The binder in this study covered a largely helical surface of a hemerythrin-like domain-containing protein from Actinomycetes. Small and hydrophobic side chains lay in the middle of that surface, with charged and polar ones around them.

Target sequence: MPAVPDRLAAWGQQLVETHDRLRDELDRLLDELDETSALTPDLRSHCVAFCGAVGRHHTSEDGTAFPALAAQYPELQDTLDGLARDHHVVAGILQSIDAVLTGSDDLAQARSDIDGLAAILESHFRWEERAIVAALDGLAEPGLTAERLFGREV

Starting binder: SEERKRKALEELEEAKKELRREIREAPDDYAAYAKAVKLYLAVYKLVLMVKNGDKNAINDPEFKEAHEEAKGDEPFLEIRRKVYEALEKWVKQ

The starting binder, a 93-residue miniprotein, met the target through its first two helices and the loop between them. All structures and binding effects described here were computed, and none was tested by experiment. Each round made substitutions in the template, the best design up to that point, and was compared with it.

## Round 1: A34E

Ala34, in the binder's second helix, had no steady contact with the target. With glutamate in its place, the design scored above the template. Glu34 formed a salt bridge with target Arg85, suggesting that the longer, acidic side chain reached a positive charge that alanine had left unused. A34E was carried forward.

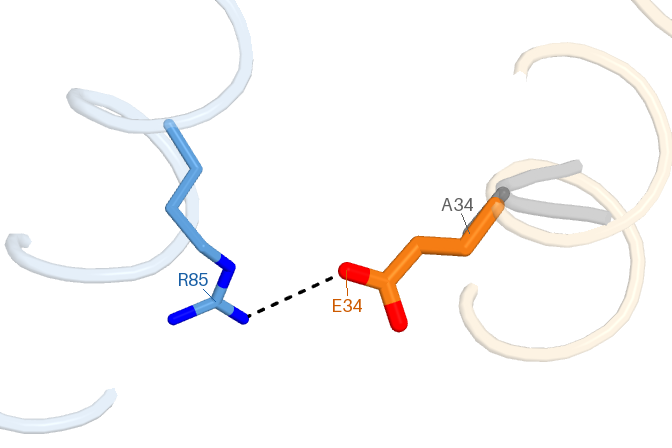
A34E beside target Arg85, with the old side chain in gray, the new one in orange and target residues in blue. In every panel, a dashed line is a polar contact in that particular model; only those that persist from model to model count as bonds in the text.

## Round 2: R24W + Y44T

Binder Arg24 lay against target Ala119 and formed a salt bridge with Glu122, while binder Tyr44 packed against and hydrogen-bonded to target Asp113. The predicted effect was strongly negative. Trp24 preserved the packing but had no charge to offer Glu122, and the short Thr44 hardly reached Asp113. Either loss could have been responsible, and the template was kept.

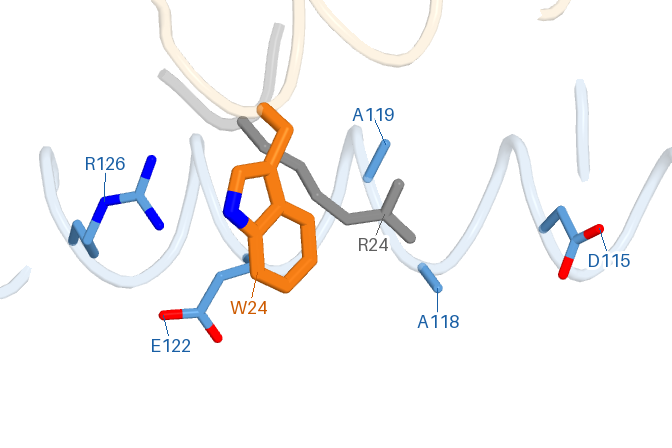
R24W with target Ala119, Glu122 and Arg126.

## Round 3: Y30P + V37I

Binder Tyr30 hydrogen-bonded to the backbone of target Gly82 and rested on Trp127; binder Val37 touched target Val89 and Ile120. This variant ranked far worse and was dropped. Pro30 retained only the Trp127 contact, and Ile37 found no stable partner. Proline may have disturbed the helix, or the larger isoleucine may have fitted poorly.

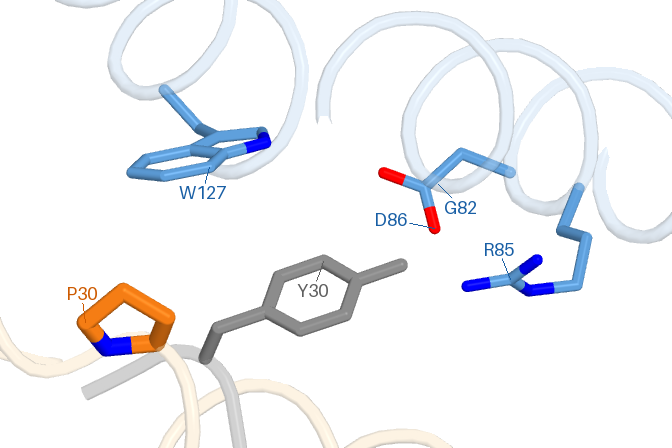
Y30P among target Gly82, Asp86 and Trp127.

## Round 4: E13Q + Y40F

Binder Glu13 only brushed target Ser112, and binder Tyr40 lay over target Gly116. The pair scored far below the template and was discarded. The model could not place this binder with confidence, so there were no reliable contacts to explain why removing a charge and a hydroxyl mattered so much.

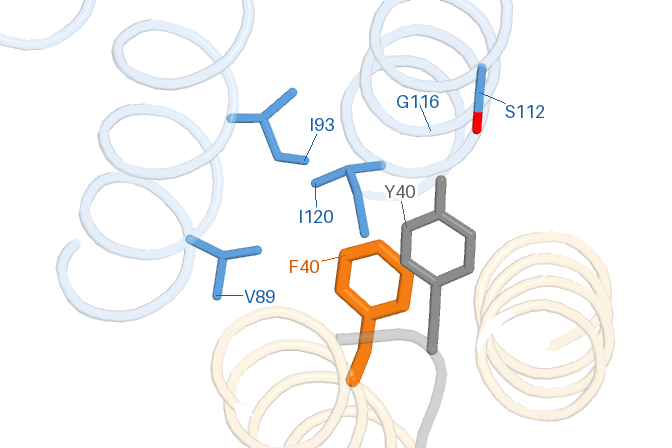
Y40F near target Gly116 and Ile120.

## Round 5: Y33W + E34I

Binder Tyr33 packed against target Asp86 and Ser123, and its neighbor Glu34 paired with target Arg85. The design ranked worse, leaving the template unchanged. Trp33 added contact with target His124 and a hydrogen bond to Ser123, but Ile34 only grazed Asp86 and Val89. Losing the salt bridge with little in exchange plausibly outweighed the additions, although tryptophan could also have been at fault.

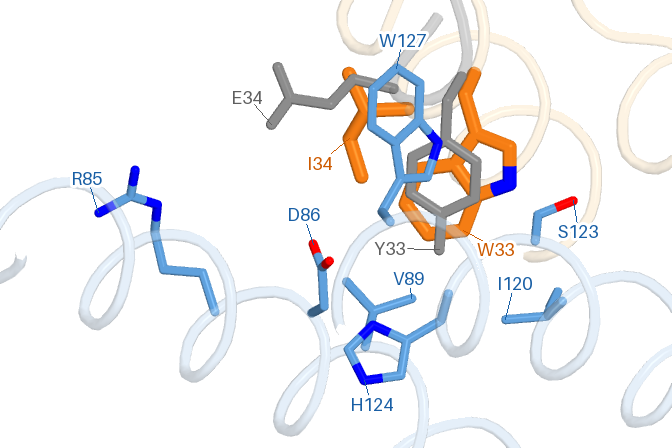
Y33W + E34I with target Arg85, Asp86, Ser123 and His124.

## Round 6: P27T + Y30R

In the binder's loop, the backbone of Pro27 hydrogen-bonded to target Arg130. Binder Tyr30 still touched target Gly82 and Trp127. The predicted effect was positive, and both substitutions entered the template. Thr27 maintained the backbone bond, while Arg30 kept the Gly82 hydrogen bond and Trp127 packing and added a salt bridge to target Asp86. Arginine's long stem and charged tip seemed suited to this mixed pocket, though a more flexible loop may also have helped.

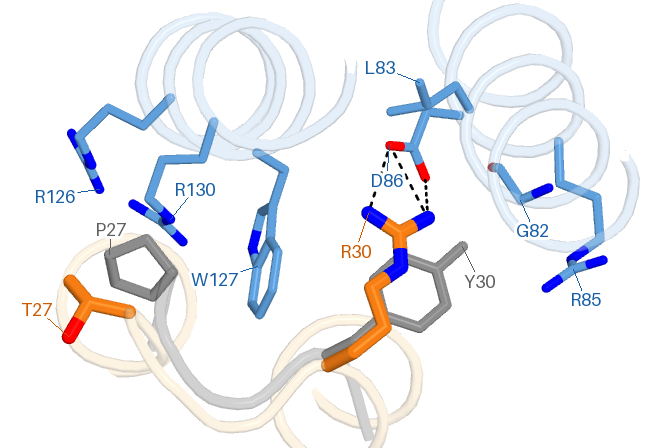
P27T + Y30R with target Gly82, Asp86, Trp127 and Arg130.

## Round 7: R24K + R30M

Binder Arg24 touched target Ala119 and bonded through its backbone to Arg126; binder Arg30 engaged target Gly82, Asp86 and Trp127. The variant scored below the template and was set aside. Lys24 reproduced the old contacts, whereas Met30 held on to Trp127 alone. The polar bonds at position 30 were the most visible loss, but their importance could not be separated from the switch to lysine.

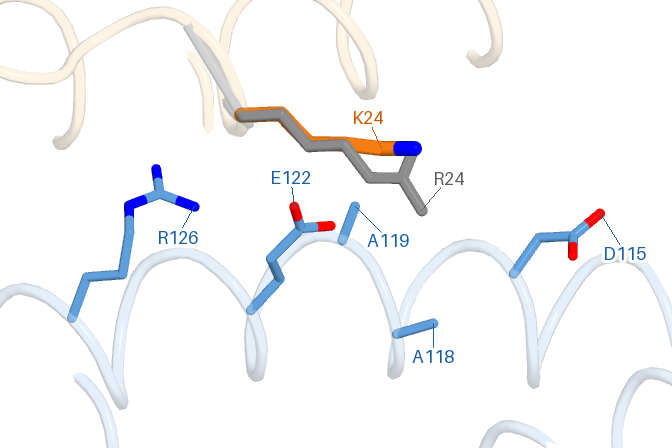
R24K with target Ala119, Glu122 and Arg126.

## Round 8: K16R + K51H

These binder lysines hydrogen-bonded to the target, Lys16 to Ser112 and Lys51 to Gln109. Replacing them gave a design that ranked worse, so both stayed. Arg16 kept its bond and gained a salt bridge with target Asp113, but His51 scarcely met Gln109. The shorter, mostly neutral histidine may have cost more than the new charge pair returned.

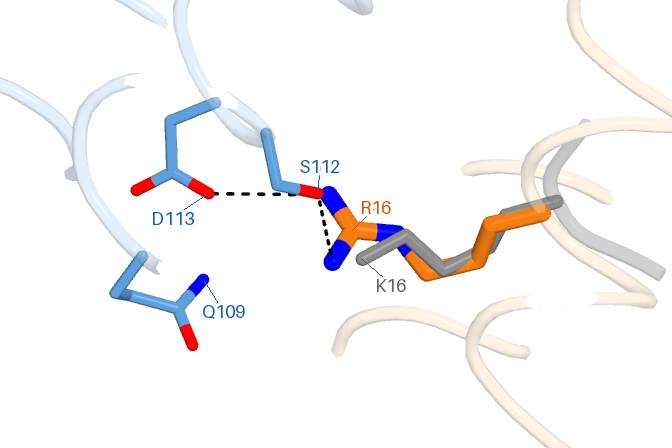
K16R with target Ser112 and Asp113.

## Round 9: R20M

Arg20, in the binder's first helix, lay along target Asp115 and Ala119. The predicted effect of methionine was neutral, and the template stood. Met20 covered the same residues as well as Gly116, implying that a long, flexible side chain mattered more here than a positive charge.

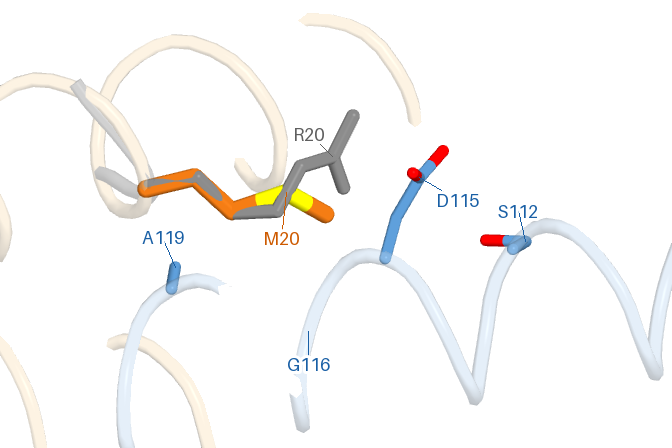
R20M over target Asp115, Gly116 and Ala119.

## Round 10: L39F + Y44R

Binder Leu39 made no lasting target contact. Binder Tyr44 packed against target Ser96 and Asp113 and hydrogen-bonded to the latter. This combination scored above the template and replaced it. Arg44 formed a salt bridge with Asp113; nearby, binder Leu48 settled against target Gln109 and binder Lys51 paired with target Asp106. Better charge matching was the likely reason, although Phe39, still without a target partner, could have acted indirectly.

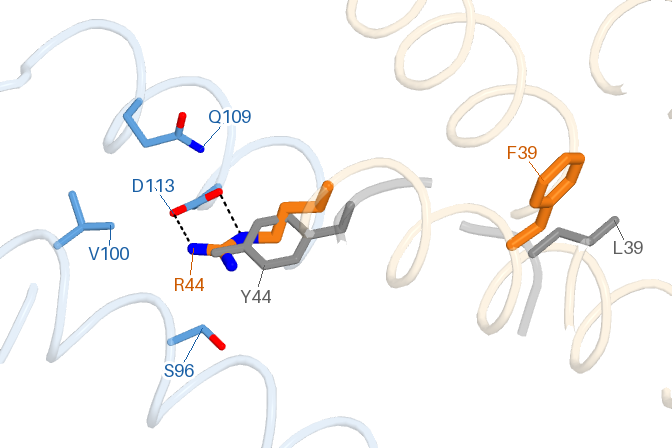
L39F + Y44R with target Ser96, Gln109 and Asp113.

## Round 11: Y33I + Y40F

Binder Tyr33 hydrogen-bonded to the backbone of target Ile120 and leaned on Ser123, while binder Tyr40 covered target Gly116. The predicted effect was negative and large, so neither substitution was kept. Phe40 still covered Gly116, but Ile33 lost the hydrogen bond and nearly all contact with Ser123. That pointed to position 33, yet Y40F had also been part of the steep fall in round 4 and remained a suspect.

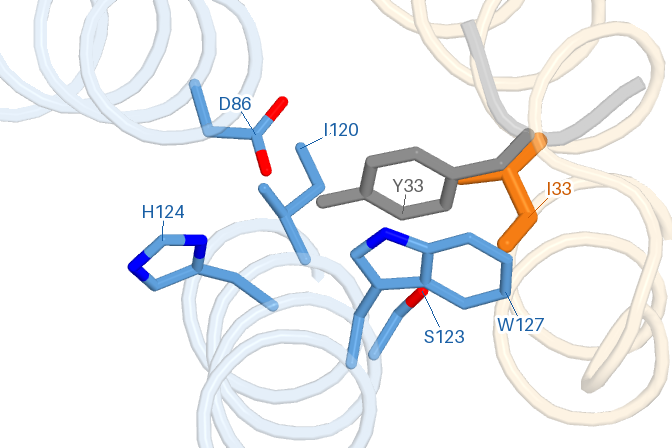
Y33I with target Ile120, Ser123 and Trp127.

## Round 12: D28A + R30I

Asp28, in the binder's loop, only skimmed target Trp127. Binder Arg30 bonded to target Gly82 and Asp86 and packed on Trp127, but also sat near the like-charged Arg85. The variant ranked about level with the template, which was retained. Ala28 made little contact, and Ile30 touched only Trp127. Relief of charge repulsion may have offset the lost bonds, and binder Tyr33 took over as a partner for Asp86.

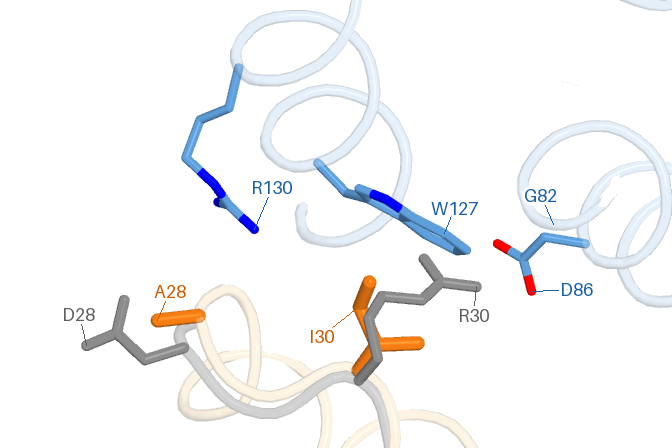
D28A + R30I with target Asp86, Trp127 and Arg130.

## Round 13: R30W

Binder Arg30, with its contacts to target Gly82, Asp86 and Trp127, was now replaced on its own. The design scored about the same and was not adopted. Trp30 packed against those same residues without hydrogen bonding or charge pairing, and binder Tyr33 again bonded to Asp86. Broad packing could apparently stand in for the salt bridge.

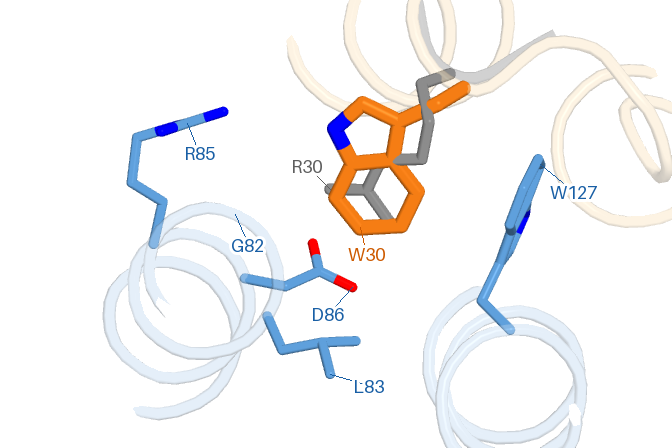
R30W among target Gly82, Asp86 and Trp127.

## Round 14: R20Y + I23Q

Binder Arg20 stretched across target Asp115, Gly116 and Ala119. Binder Ile23 packed on target Ala119 and Ile120, its backbone bonding to Ser123. The result ranked far worse than the template and was rejected. Tyr20 touched only Ala119, while Gln23 hydrogen-bonded to Ser123 but gave up the hydrophobic packing. Both changes reduced coverage of the target's nonpolar center, probably the main cost.

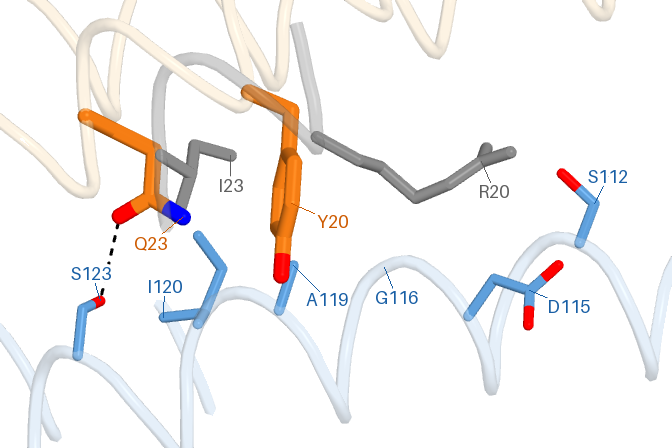
R20Y + I23Q with target Gly116, Ala119, Ile120 and Ser123.

## Round 15: E13L

Binder Glu13 had just a glancing contact with target Ser112. Leucine had essentially no predicted effect, and the template remained. Leu13 made no steady contact, as might be expected at the fringe of an interface. This tolerance shifted suspicion for round 4 toward Y40F, though glutamine was never tried alone.

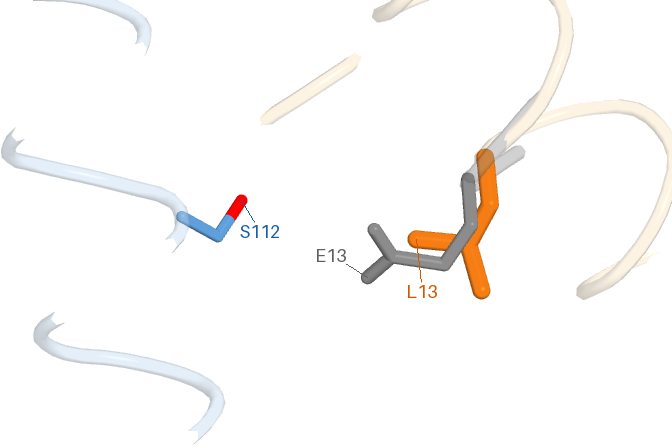
E13L near target Ser112.

## Round 16: E34Y

Binder Glu34 paired with target Arg85 but lay close to the like-charged Asp86. The tyrosine variant scored on a par with the template and did not displace it. Tyr34 packed against target Arg85, Asp86 and Val89 and hydrogen-bonded to Asp86 and the Gly82 backbone. These contacts, which isoleucine had largely failed to make, seemed to compensate for the missing salt bridge.

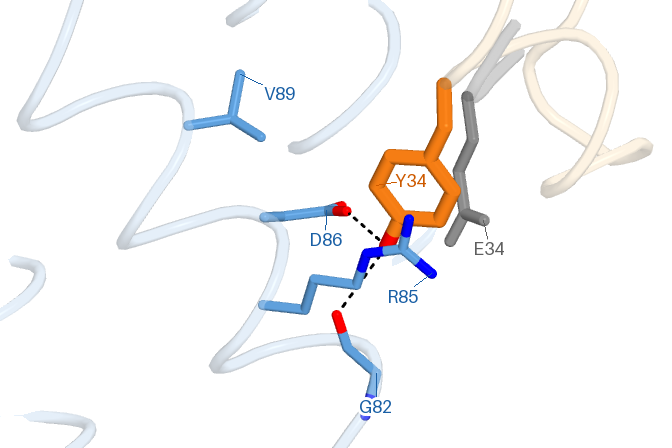
E34Y with target Gly82, Arg85, Asp86 and Val89.

## The final design

The best design came from round 10 and carried P27T + Y30R + A34E + L39F + Y44R. It ranked far better than the starting binder, with a confidently predicted interface.

Final binder: SEERKRKALEELEEAKKELRREIREATDDRAAYEKAVKFYLAVRKLVLMVKNGDKNAINDPEFKEAHEEAKGDEPFLEIRRKVYEALEKWVKQ

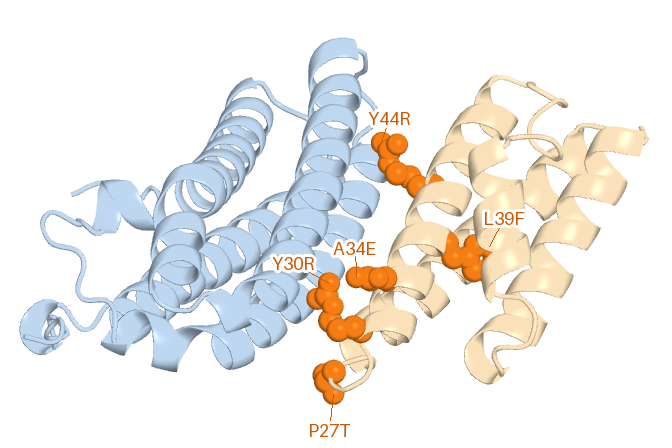
The final complex, with the target in pale blue, the binder in pale orange and side chains that differ from the start as orange spheres.

## What the target wants

The predictions favored a covered nonpolar center. Binder Ile23, Val37, Tyr40 and Leu41 supplied hydrophobic surface against target Ile93, Gly116, Ala119 and Ile120, helped by a flexible arginine or methionine at position 20. Binder Tyr33 added packing on target Ser123 and a hydrogen bond to the Ile120 backbone.

Around that center, they favored long side chains matched to the target's charges: binder Glu34 for Arg85, Arg44 for Asp113, Arg24 for Glu122, and Lys51 for Asp106 and Gln109. Only the gain from Glu34 was isolated, and tyrosine served about as well there. Binder position 30 took arginine or tryptophan beside target Asp86 and Trp127, while position 13 tolerated leucine.

The predictions argued against shortening binder side chains 33, 44 and 51, making position 23 polar, putting proline at 30, enlarging Val37 or removing the Tyr40 hydroxyl. Each of these cautions came from paired substitutions, so the individual costs remained uncertain.